# Nanobody design against the cysteine protease Prp

The target is the ribosomal processing cysteine protease Prp from Sporolactobacillaceae.

Target sequence: MIQVQVKRTHERELQTVTITGHAEAGPYGYDLICAGVSAVTFGAVNAVEELCGVALDIEQSEDGGYLSCSIPESIQNNSREQVTLLLEGMLSSLRTIEASYSEHIQVNDRQGGGKRA

Starting nanobody, numbered sequentially along the chain: EVQLVESGGGLVQTGGSLRLSCTASGSISRFFEMGWYRQVPGTQYELVAGIILGLYIKYEDSVKGRFTISRDNAKNTLYLQMNSLKPEDTGMYYCAGQRFGGRPMSWGQGTQVTVSS

Modelled complex:
Amino acid sequence: MIQVQVKRTHERELQTVTITGHAEAGPYGYDLICAGVSAVTFGAVNAVEELCGVALDIEQSEDGGYLSCSIPESIQNNSREQVTLLLEGMLSSLRTIEASYSEHIQVNDRQGGGKRA
Amino acid sequence: EVQLVESGGGLVQTGGSLRLSCTASGSISRFFEMGWYRQVPGTQYELVAGIILGLYIKYEDSVKGRFTISRDNAKNTLYLQMNSLKPEDTGMYYCAGQRFGGRPMSWGQGTQVTVSS
Repeated sequence: MIQVQVKRTHERELQTVTITGHAEAGPYGYDLICAGVSAVTFGAVNAVEELCGVALDIEQSEDGGYLSCSIPESIQNNSREQVTLLLEGMLSSLRTIEASYSEHIQVNDRQGGGKRA
Repeated sequence: EVQLVESGGGLVQTGGSLRLSCTASGSISRFFEMGWYRQVPGTQYELVAGIILGLYIKYEDSVKGRFTISRDNAKNTLYLQMNSLKPEDTGMYYCAGQRFGGRPMSWGQGTQVTVSS
């Protein structure tokens, strides 16, 4: 199961998105959920860097199953709004995948109003 | 600019094993995708194994169960463990990866793998 954990500030501002685990969607489909999550995620991170000029703080595991994307503390306020919009779009896409594949992915966003699955 | 250098190729008999290494001149954590590609002269490159965002690992069907891809982030190195080698695995093996920020794909120079019957 893939776990998406969202961390927000006291004021509900997005800080970090952490993605852990692997989907097990069946023999030929086990990679489809992971591939979809990866495409949504790298697309959003890439868009942040290309469109906003902001390098997110990225951590990746050696053997798979862990990715962390954080908004850097040095970000200017006007850039933060644009970066946040793109990352909120990423989360919206991940929730769309969760809605169809809730046995394989769970999005945990306590401060964003979503329910834990 | 990140350079990739492969090593570990060679001549091996059918059923043997090889371990390929790909050392990057910079941090591999900035690659959202890294993988091993192979080519028989006169053919297109084919993905042998890939890691996307440290979340998703894909193998070409013909190598599943025989080859294992992995990373060592501290050494900035990507590995391909190749077991139960067959003559059809013969080819030039390339390490390649794509970084965030719309950068072009980085390619190594290749290492030859020859599997004798």

All structures and outcomes here are model predictions, and none has been checked by experiment.

## Round 1: Leu55Met + Gly101Asn

The binder's Leu55, in CDR2, packs against target Ile19, Gly65, Tyr66 and Leu67, while Gly101, in CDR3, hydrogen-bonds through its backbone to target Asn46. The pair of changes is predicted to be deleterious, so the starting design remains the current lead. The variant has no reliable pose. Methionine may fill leucine's space poorly, or asparagine may crowd the CDR3 loop.

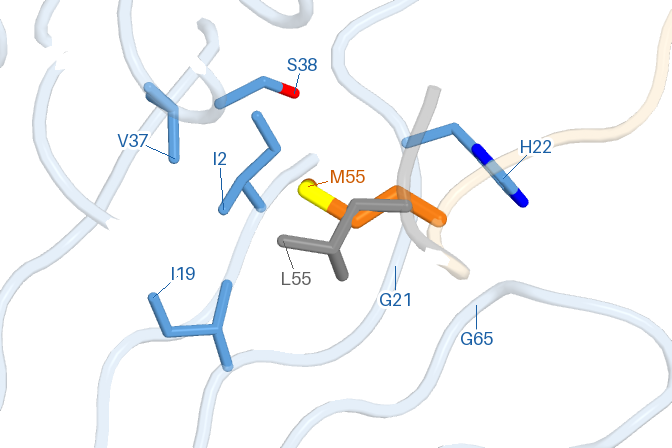
Leu55Met near target Ile19, Val37 and Gly65, with the old side chain gray, the new one orange and target residues blue. Dashes in these pictures mark polar contacts in a single prediction; a bond that most other predictions lack is treated as absent in the text.

## Round 2: Leu53Ile + Leu55Val

Both changes fall in CDR2, where Leu53 rests on target Ser38, Thr41, Phe42 and Leu67, and Leu55 on the patch around target Ile19. Predicted affinity falls, and the model cannot place the binder with confidence. Both replacements stay hydrophobic but branch closer to the backbone, which suggests that shape matters here.

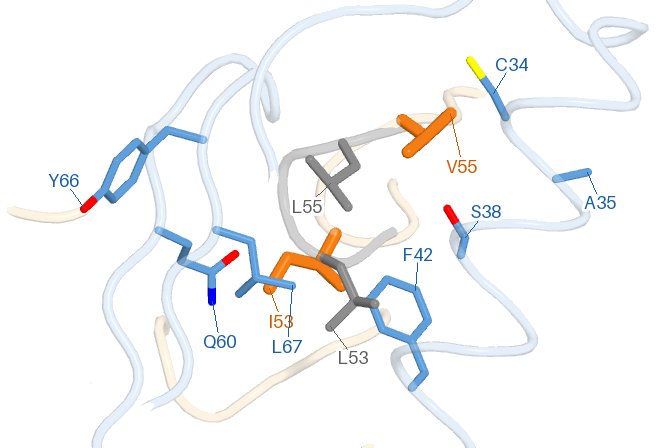
Leu53Ile and Leu55Val near target Ser38, Phe42, Tyr66 and Leu67.

## Round 3: Leu53Ile + Gly102Glu

The change at Leu53, beside target Phe42, is now paired with one at CDR3's Gly102, whose backbone hydrogen-bonds to target Asn46 and Glu50. The calculation disfavors the variant, and its pose is uncertain. Glutamate would bring negative charge toward target Glu50, although the isoleucine could equally be responsible.

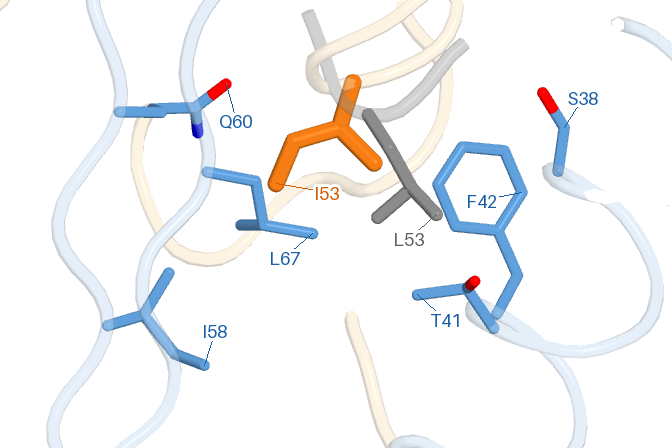
Leu53Ile near target Ser38, Thr41, Phe42 and Leu67.

## Round 4: Ile57Val + Phe100Leu

Binder Ile57, in CDR2, only grazes target Asp63, whereas Phe100, in CDR3, lies against target Phe42, Val45 and Ile58. The changes are predicted to be neutral and are not kept.

Val57 stays peripheral, and Leu100 shifts to target Val45, Asn46 and Glu49. The binder's Gly54 gains a backbone hydrogen bond to target Ser61, but Gly102 loses its bond to target Glu50, and packing on target Ser38 and Glu62 is lost. Gains and losses may roughly cancel.

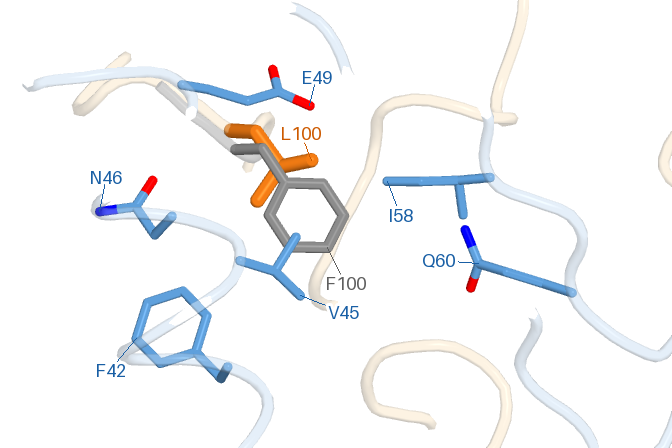
Phe100Leu near target Phe42, Val45, Asn46, Glu49 and Ile58.

## Round 5: Leu55Ala + Tyr56Val

In CDR2, Leu55 touches target Ile19 and Leu67, and Tyr56 covers target Asp31, Cys34 and Ala35. By the model, this variant is less likely to bind. No dependable pose emerges, plausibly because shrinking both side chains removes much of the loop's packing surface.

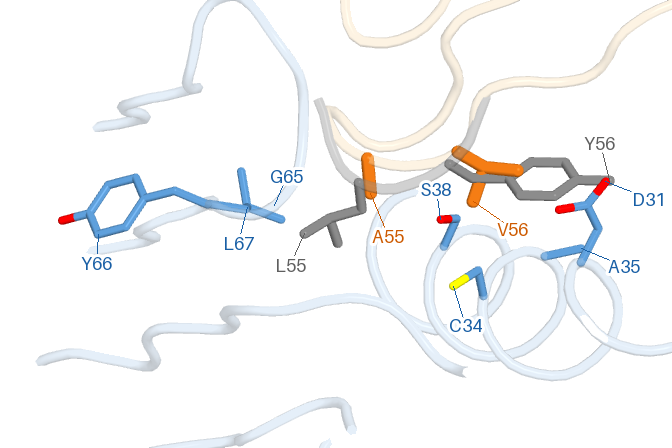
Leu55Ala and Tyr56Val, overlaid on the lead's pose, near target Asp31, Cys34, Ala35 and Leu67.

## Round 6: Ser29Leu + Leu53Val

Binder Ser29, in CDR1, makes a backbone hydrogen bond to target Gln60, and Leu53 packs against the helix carrying target Thr41 and Phe42. Together the changes are predicted to destabilize the complex, whose arrangement becomes unclear. Valine may be too short to replace leucine, though the effect of Leu29 cannot be separated out.

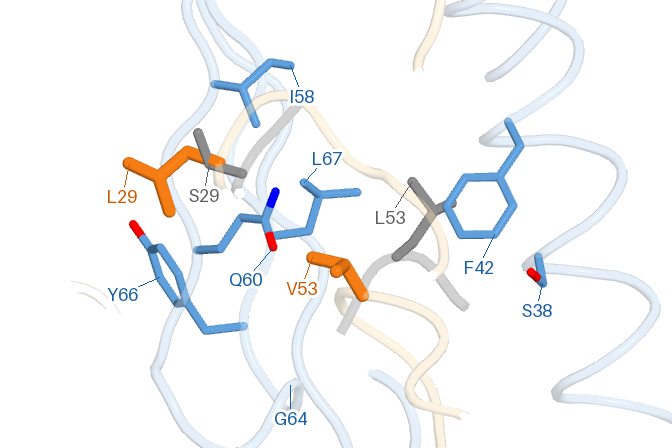
Ser29Leu and Leu53Val near target Ser38, Phe42, Gln60 and Leu67.

## Round 7: Ser29Ala + Phe31Trp + Ile57Glu + Gly101Tyr

The backbones of binder Ser29 and Phe31 bond to target Gln60, Ile57 brushes target Asp63, and Gly101 bonds to target Asn46. The combination is predicted to be deleterious and yields no trustworthy pose. Possible causes include the added aromatic bulk and a glutamate near the target's aspartate.

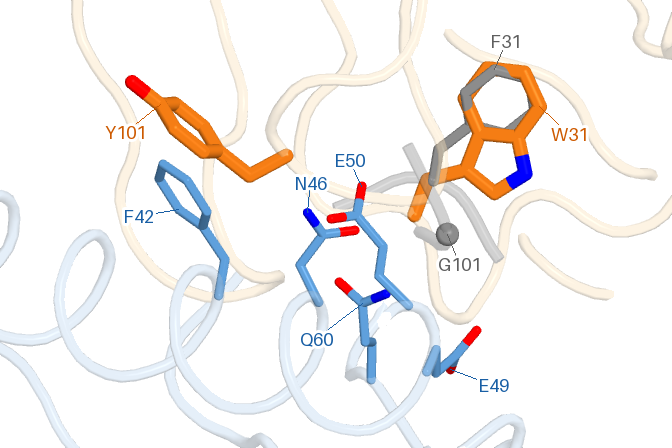
Phe31Trp and Gly101Tyr, overlaid on the lead's pose, near target Phe42, Asn46, Glu50 and Gln60.

## Round 8: Ser29Gln + Gly102Ile

Both binder residues bond through their backbones, Ser29 to target Gln60 and Gly102 to target Asn46 and Glu50. Predicted affinity rises, and this variant becomes the current lead.

Gln29 keeps its backbone bond, adds a bond to the backbone of target Gln60, and packs along target Glu59 and Gln60. Ile102 trades glycine's hydrogen bonds for packing on the same partners, and framework Arg71 now leans on target Gln60. Either larger side chain may help by covering more surface.

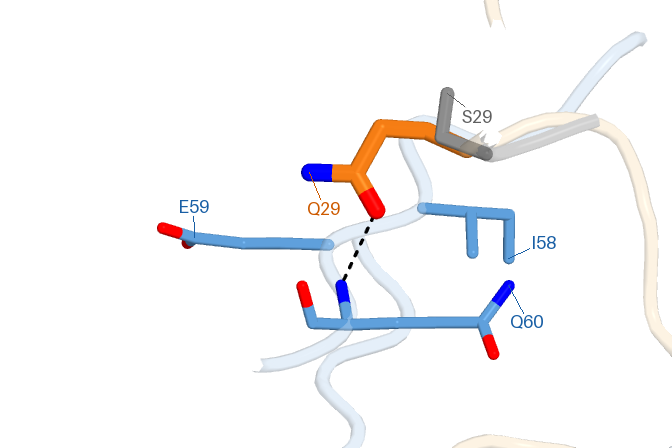
Ser29Gln near target Ile58, Glu59 and Gln60.

## Round 9: Gln29Asn + Leu53Met

Binder Gln29 lies along target Glu59 and Gln60, and Leu53 contacts target Ser38, Thr41, Phe42 and Leu67. The variant is disfavored by the calculation and set aside. The shorter Asn29 retains the hydrogen bonds but loses the packing, while Met53 keeps all of leucine's partners. The lost packing may matter, as may methionine's greater flexibility.

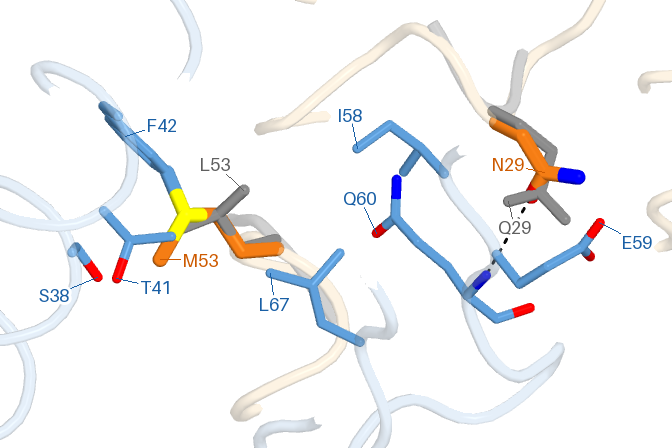
Gln29Asn and Leu53Met near target Phe42, Glu59, Gln60 and Leu67.

## Round 10: Ile52Leu + Gly101His

Binder Ile52, in CDR2, makes only glancing contact with target Ser38, and the backbone of Gly101 bonds to target Asn46. The model rates this variant less likely to bind than the current lead.

Leu52 packs on target Ser38, and His101 keeps the backbone bond while reaching target Glu50. However, Ile102 loses its packing on target Asn46 and Glu50, and Gln29 loses target Glu59. The histidine may displace its neighbor.

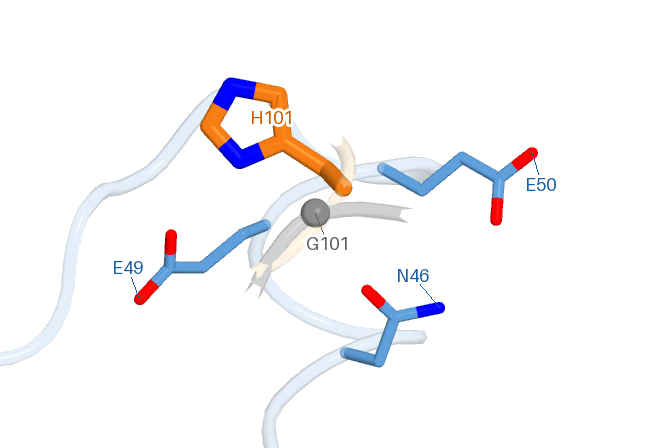
Gly101His near target Asn46, Glu49 and Glu50.

## Round 11: Ile28Val + Arg30Tyr

In CDR1, Ile28 skims target Gln60, while Arg30 forms a salt bridge with target Glu49 and bonds to the backbone of target Leu56. Predicted affinity falls sharply, and the model finds no convincing pose. Tyrosine cannot form the salt bridge, which seems a likelier cause than trimming the peripheral isoleucine.

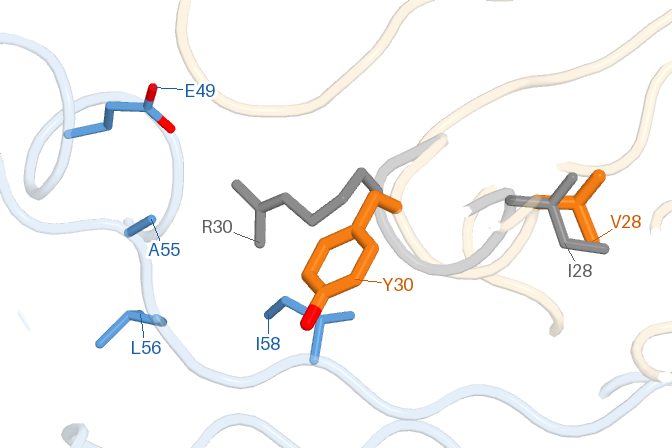
Ile28Val and Arg30Tyr near target Glu49, Leu56 and Ile58.

## Round 12: Phe32Leu + Leu53Pro

Phe32 in CDR1 and Leu53 in CDR2 both press on target Phe42. Replacing them is predicted to be strongly deleterious, leaving the binder's placement unresolved. The changes remove an aromatic partner and constrain the CDR2 backbone, probably disturbing the packing around that target ring.

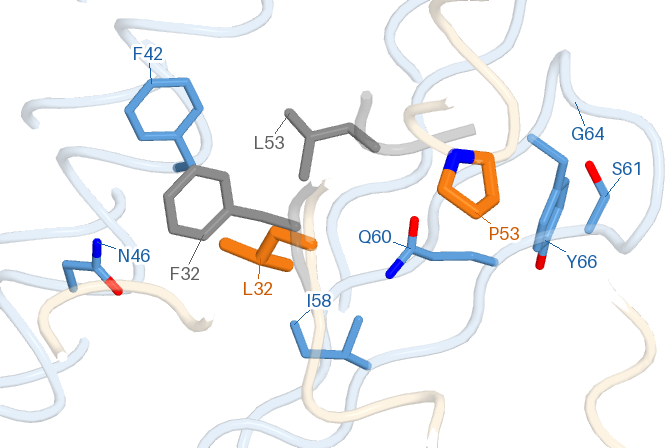
Phe32Leu and Leu53Pro, overlaid on the lead's pose, near target Phe42, Ile58 and Gln60.

## Round 13: Arg30Lys + Phe31Gln + Phe32Trp + Leu55Phe

In the current lead, Arg30 pairs with target Glu49, the Phe31 backbone bonds to target Gln60, Phe32 meets target Phe42, and Leu55 touches target Ile19 and Leu67. The calculation heavily disfavors this set and gives no credible pose. Lysine preserves charge but has less reach, and the larger rings may not fit; no single cause can be assigned.

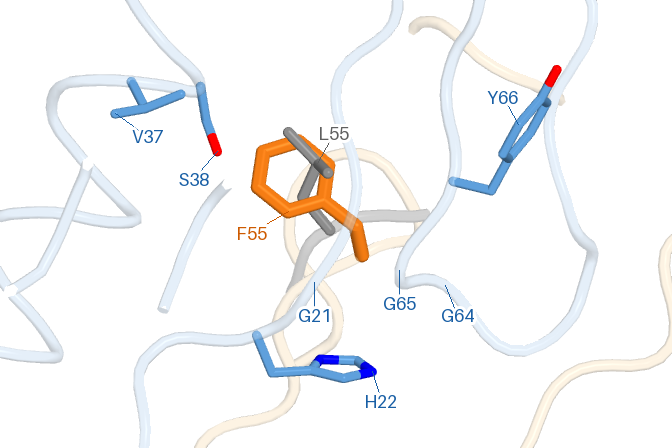
Leu55Phe near target Gly21, Val37, Gly65 and Tyr66.

## Round 14: Ile28Ser + Gln29Asn + Tyr56Phe + Tyr59Phe

Binder Ile28 grazes target Gln60, Gln29 packs on target Glu59 and Gln60, Tyr56 sits on target Cys34, and CDR2's Tyr59 has no consistent partner. The changes are predicted to be beneficial, and all pass into the current lead.

Phe56 adds contact with target Ile2, and Leu55 gains a backbone-to-backbone bond with target Gly65. Ser28 and Phe59 make only faint contacts, Asn29 loses glutamine's packing, and Ile102 slips off target Asn46. Removing the hydroxyl at position 56 may suit the nonpolar surface there, though that change is not tested alone.

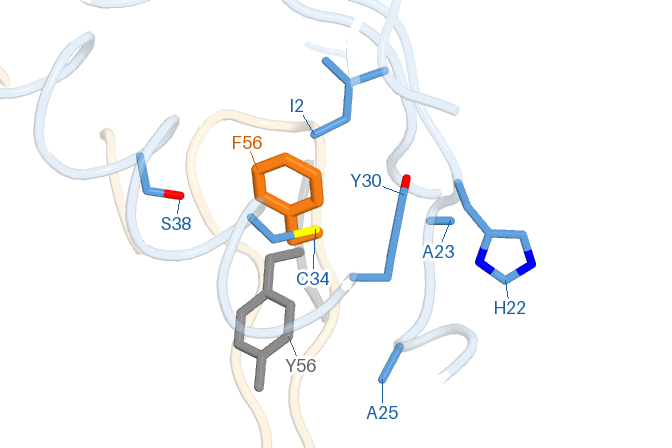
Tyr56Phe near target Ile2, Ala23, Tyr30 and Cys34.

## Round 15: Ile52Asn + Phe59Arg

These CDR2 residues touch the target only lightly, Ile52 at target Ser38 and Phe59 at target Glu24. The pair is predicted to destabilize the complex severely, and no firm pose remains. Such faint contacts do not explain the loss; one or both residues may support the loop's shape.

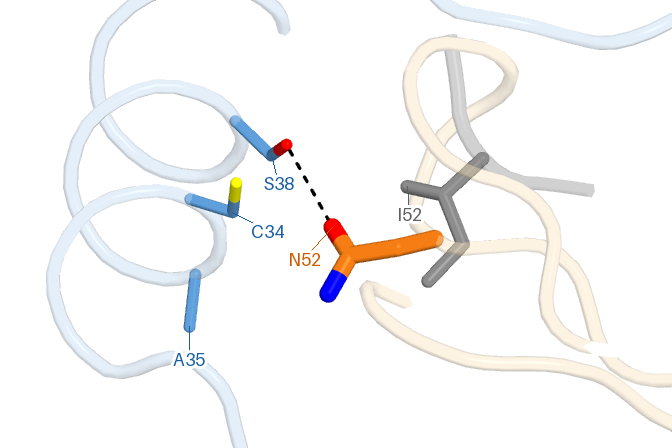
Ile52Asn near target Cys34, Ala35 and Ser38.

## Round 16: Phe31Ser + Leu55Ile + Phe56Pro + Phe100Tyr

The binder's Phe31 bonds through its backbone to target Gln60, and Leu55 packs around target Ile19 and Leu67 while bonding to target Gly65. Phe56 touches target Ile2 and Cys34, and Phe100 touches target Phe42, Val45 and Ile58. By the model, the variant is far less likely to bind, and its position is undetermined. Proline removes a ring's aromatic surface and could distort CDR2, but the other changes may contribute.

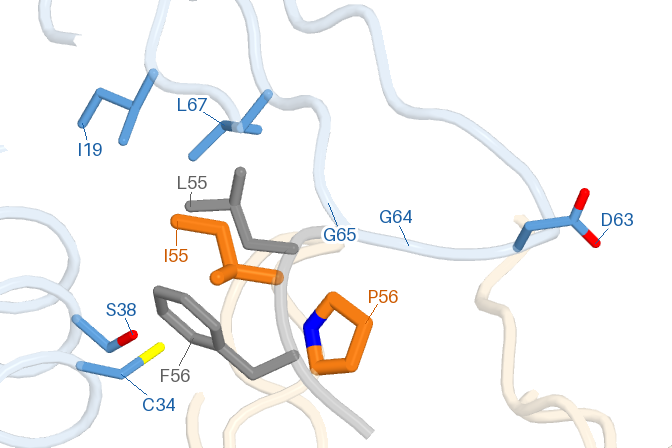
Leu55Ile and Phe56Pro near target Ile19, Cys34, Gly65 and Leu67.

## Round 17: Phe32Tyr + Phe56Leu

Binder Phe32 rests against target Phe42, and Phe56 against target Ile2 and Cys34. Predicted affinity drops steeply, with no well-defined complex. Either site could be sensitive: position 32 may lack room for a hydroxyl, and position 56 may need a broad, flat ring.

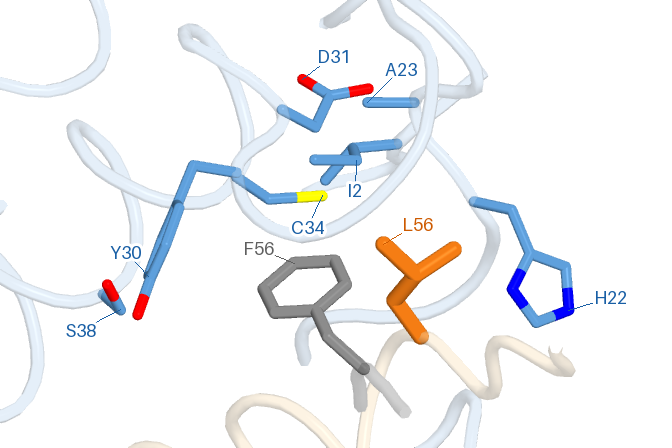
Phe56Leu near target Ile2, Ala23, Tyr30 and Cys34.

## Round 18: Phe59Tyr

This change restores the starting residue at binder position 59, where phenylalanine brushes target Glu24. It is favored by the calculation and joins the current lead.

Tyr59 still makes only light contact with target Glu24, while Ile102 regains packing on target Asn46. The gain belongs to the tyrosine, although local contacts do not explain it. This also suggests that round 14 advanced despite Tyr59Phe.

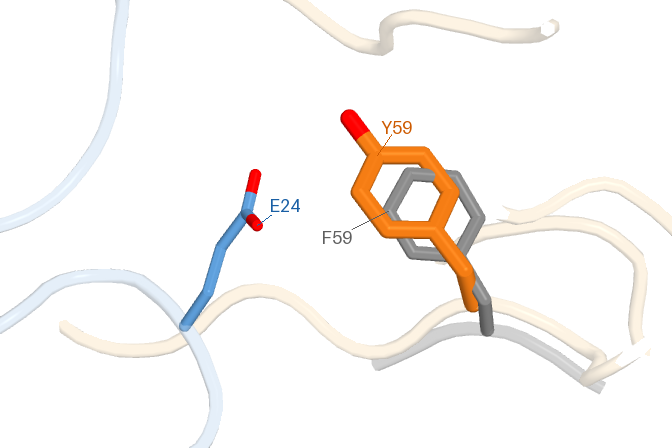
Phe59Tyr beside target Glu24.

## Round 19: Asn29Gln + Glu33Met

In CDR1, Asn29 hydrogen-bonds with target Gln60, and Glu33 has no lasting target contact. The changes are predicted to stabilize the complex, and both are kept.

Gln29 recovers packing on target Glu59 and Gln60 and adds further hydrogen bonding to the latter. Met33 remains off the interface, but binder Ile52 now packs on target Ser38 and Phe42. Glutamine's reach is a plausible benefit, and methionine may help indirectly.

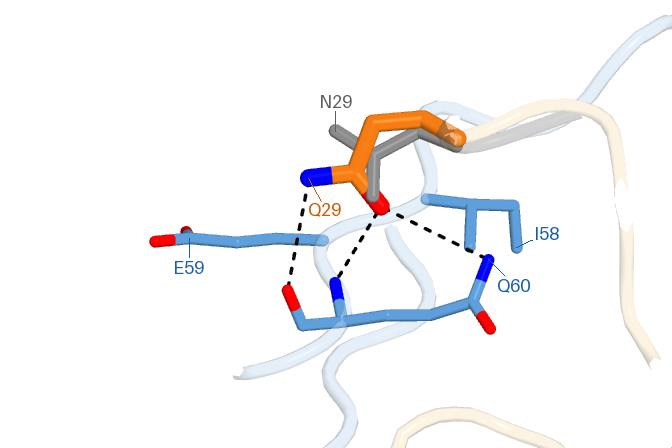
Asn29Gln near target Ile58, Glu59 and Gln60.

## The resulting design

The round 19 variant is the best overall, with a confidently modelled interface and much higher predicted affinity than the start. Its net changes are Ile28Ser + Ser29Gln + Glu33Met + Tyr56Phe + Gly102Ile.

Final sequence: EVQLVESGGGLVQTGGSLRLSCTASGSSQRFFMMGWYRQVPGTQYELVAGIILGLFIKYEDSVKGRFTISRDNAKNTLYLQMNSLKPEDTGMYYCAGQRFGIRPMSWGQGTQVTVSS

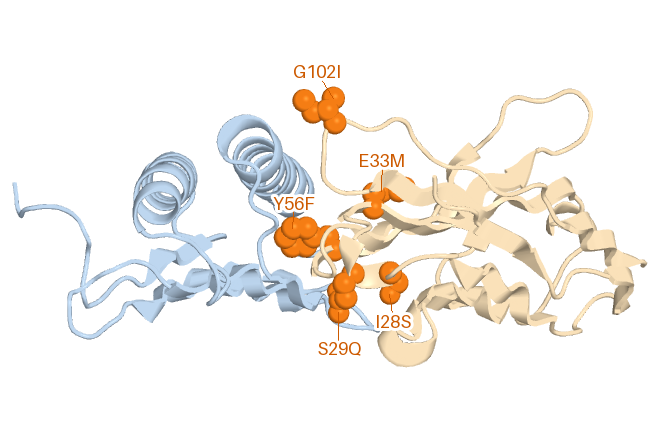
The whole final complex, with the target pale blue, the binder pale orange and side chains that differ from the start as orange spheres.

## What the predictions favor against Prp

The predictions favor a closely fitted hydrophobic core. Binder Phe32, Ile52, Leu53 and Phe100 surround target Phe42, Leu55 packs on target Ile19 and Leu67, and Phe56 covers target Ile2, Cys34 and Val37. Every variant replacing Phe32, Leu53 or Leu55 is disfavored, though always alongside other changes. Position 56 fares best with an aromatic ring, while position 100 appears to tolerate leucine.

Polar contacts frame this core. Binder Arg30 pairs with target Glu49, and Gln29, the backbones of Phe31 and Gly54, and framework Arg71 and Asn73 all bond to target Gln60. At the margins, the model prefers tyrosine to phenylalanine at binder position 59 and supports glycine at 101 beside isoleucine at 102, which packs on target Glu50.

Judging mostly from combined changes, the predictions argue against proline or smaller side chains in the CDR2 core, asparagine at 52, any side chain tried at 101, loss of Arg30, and new acidic residues facing the target's Glu50 or Asp63.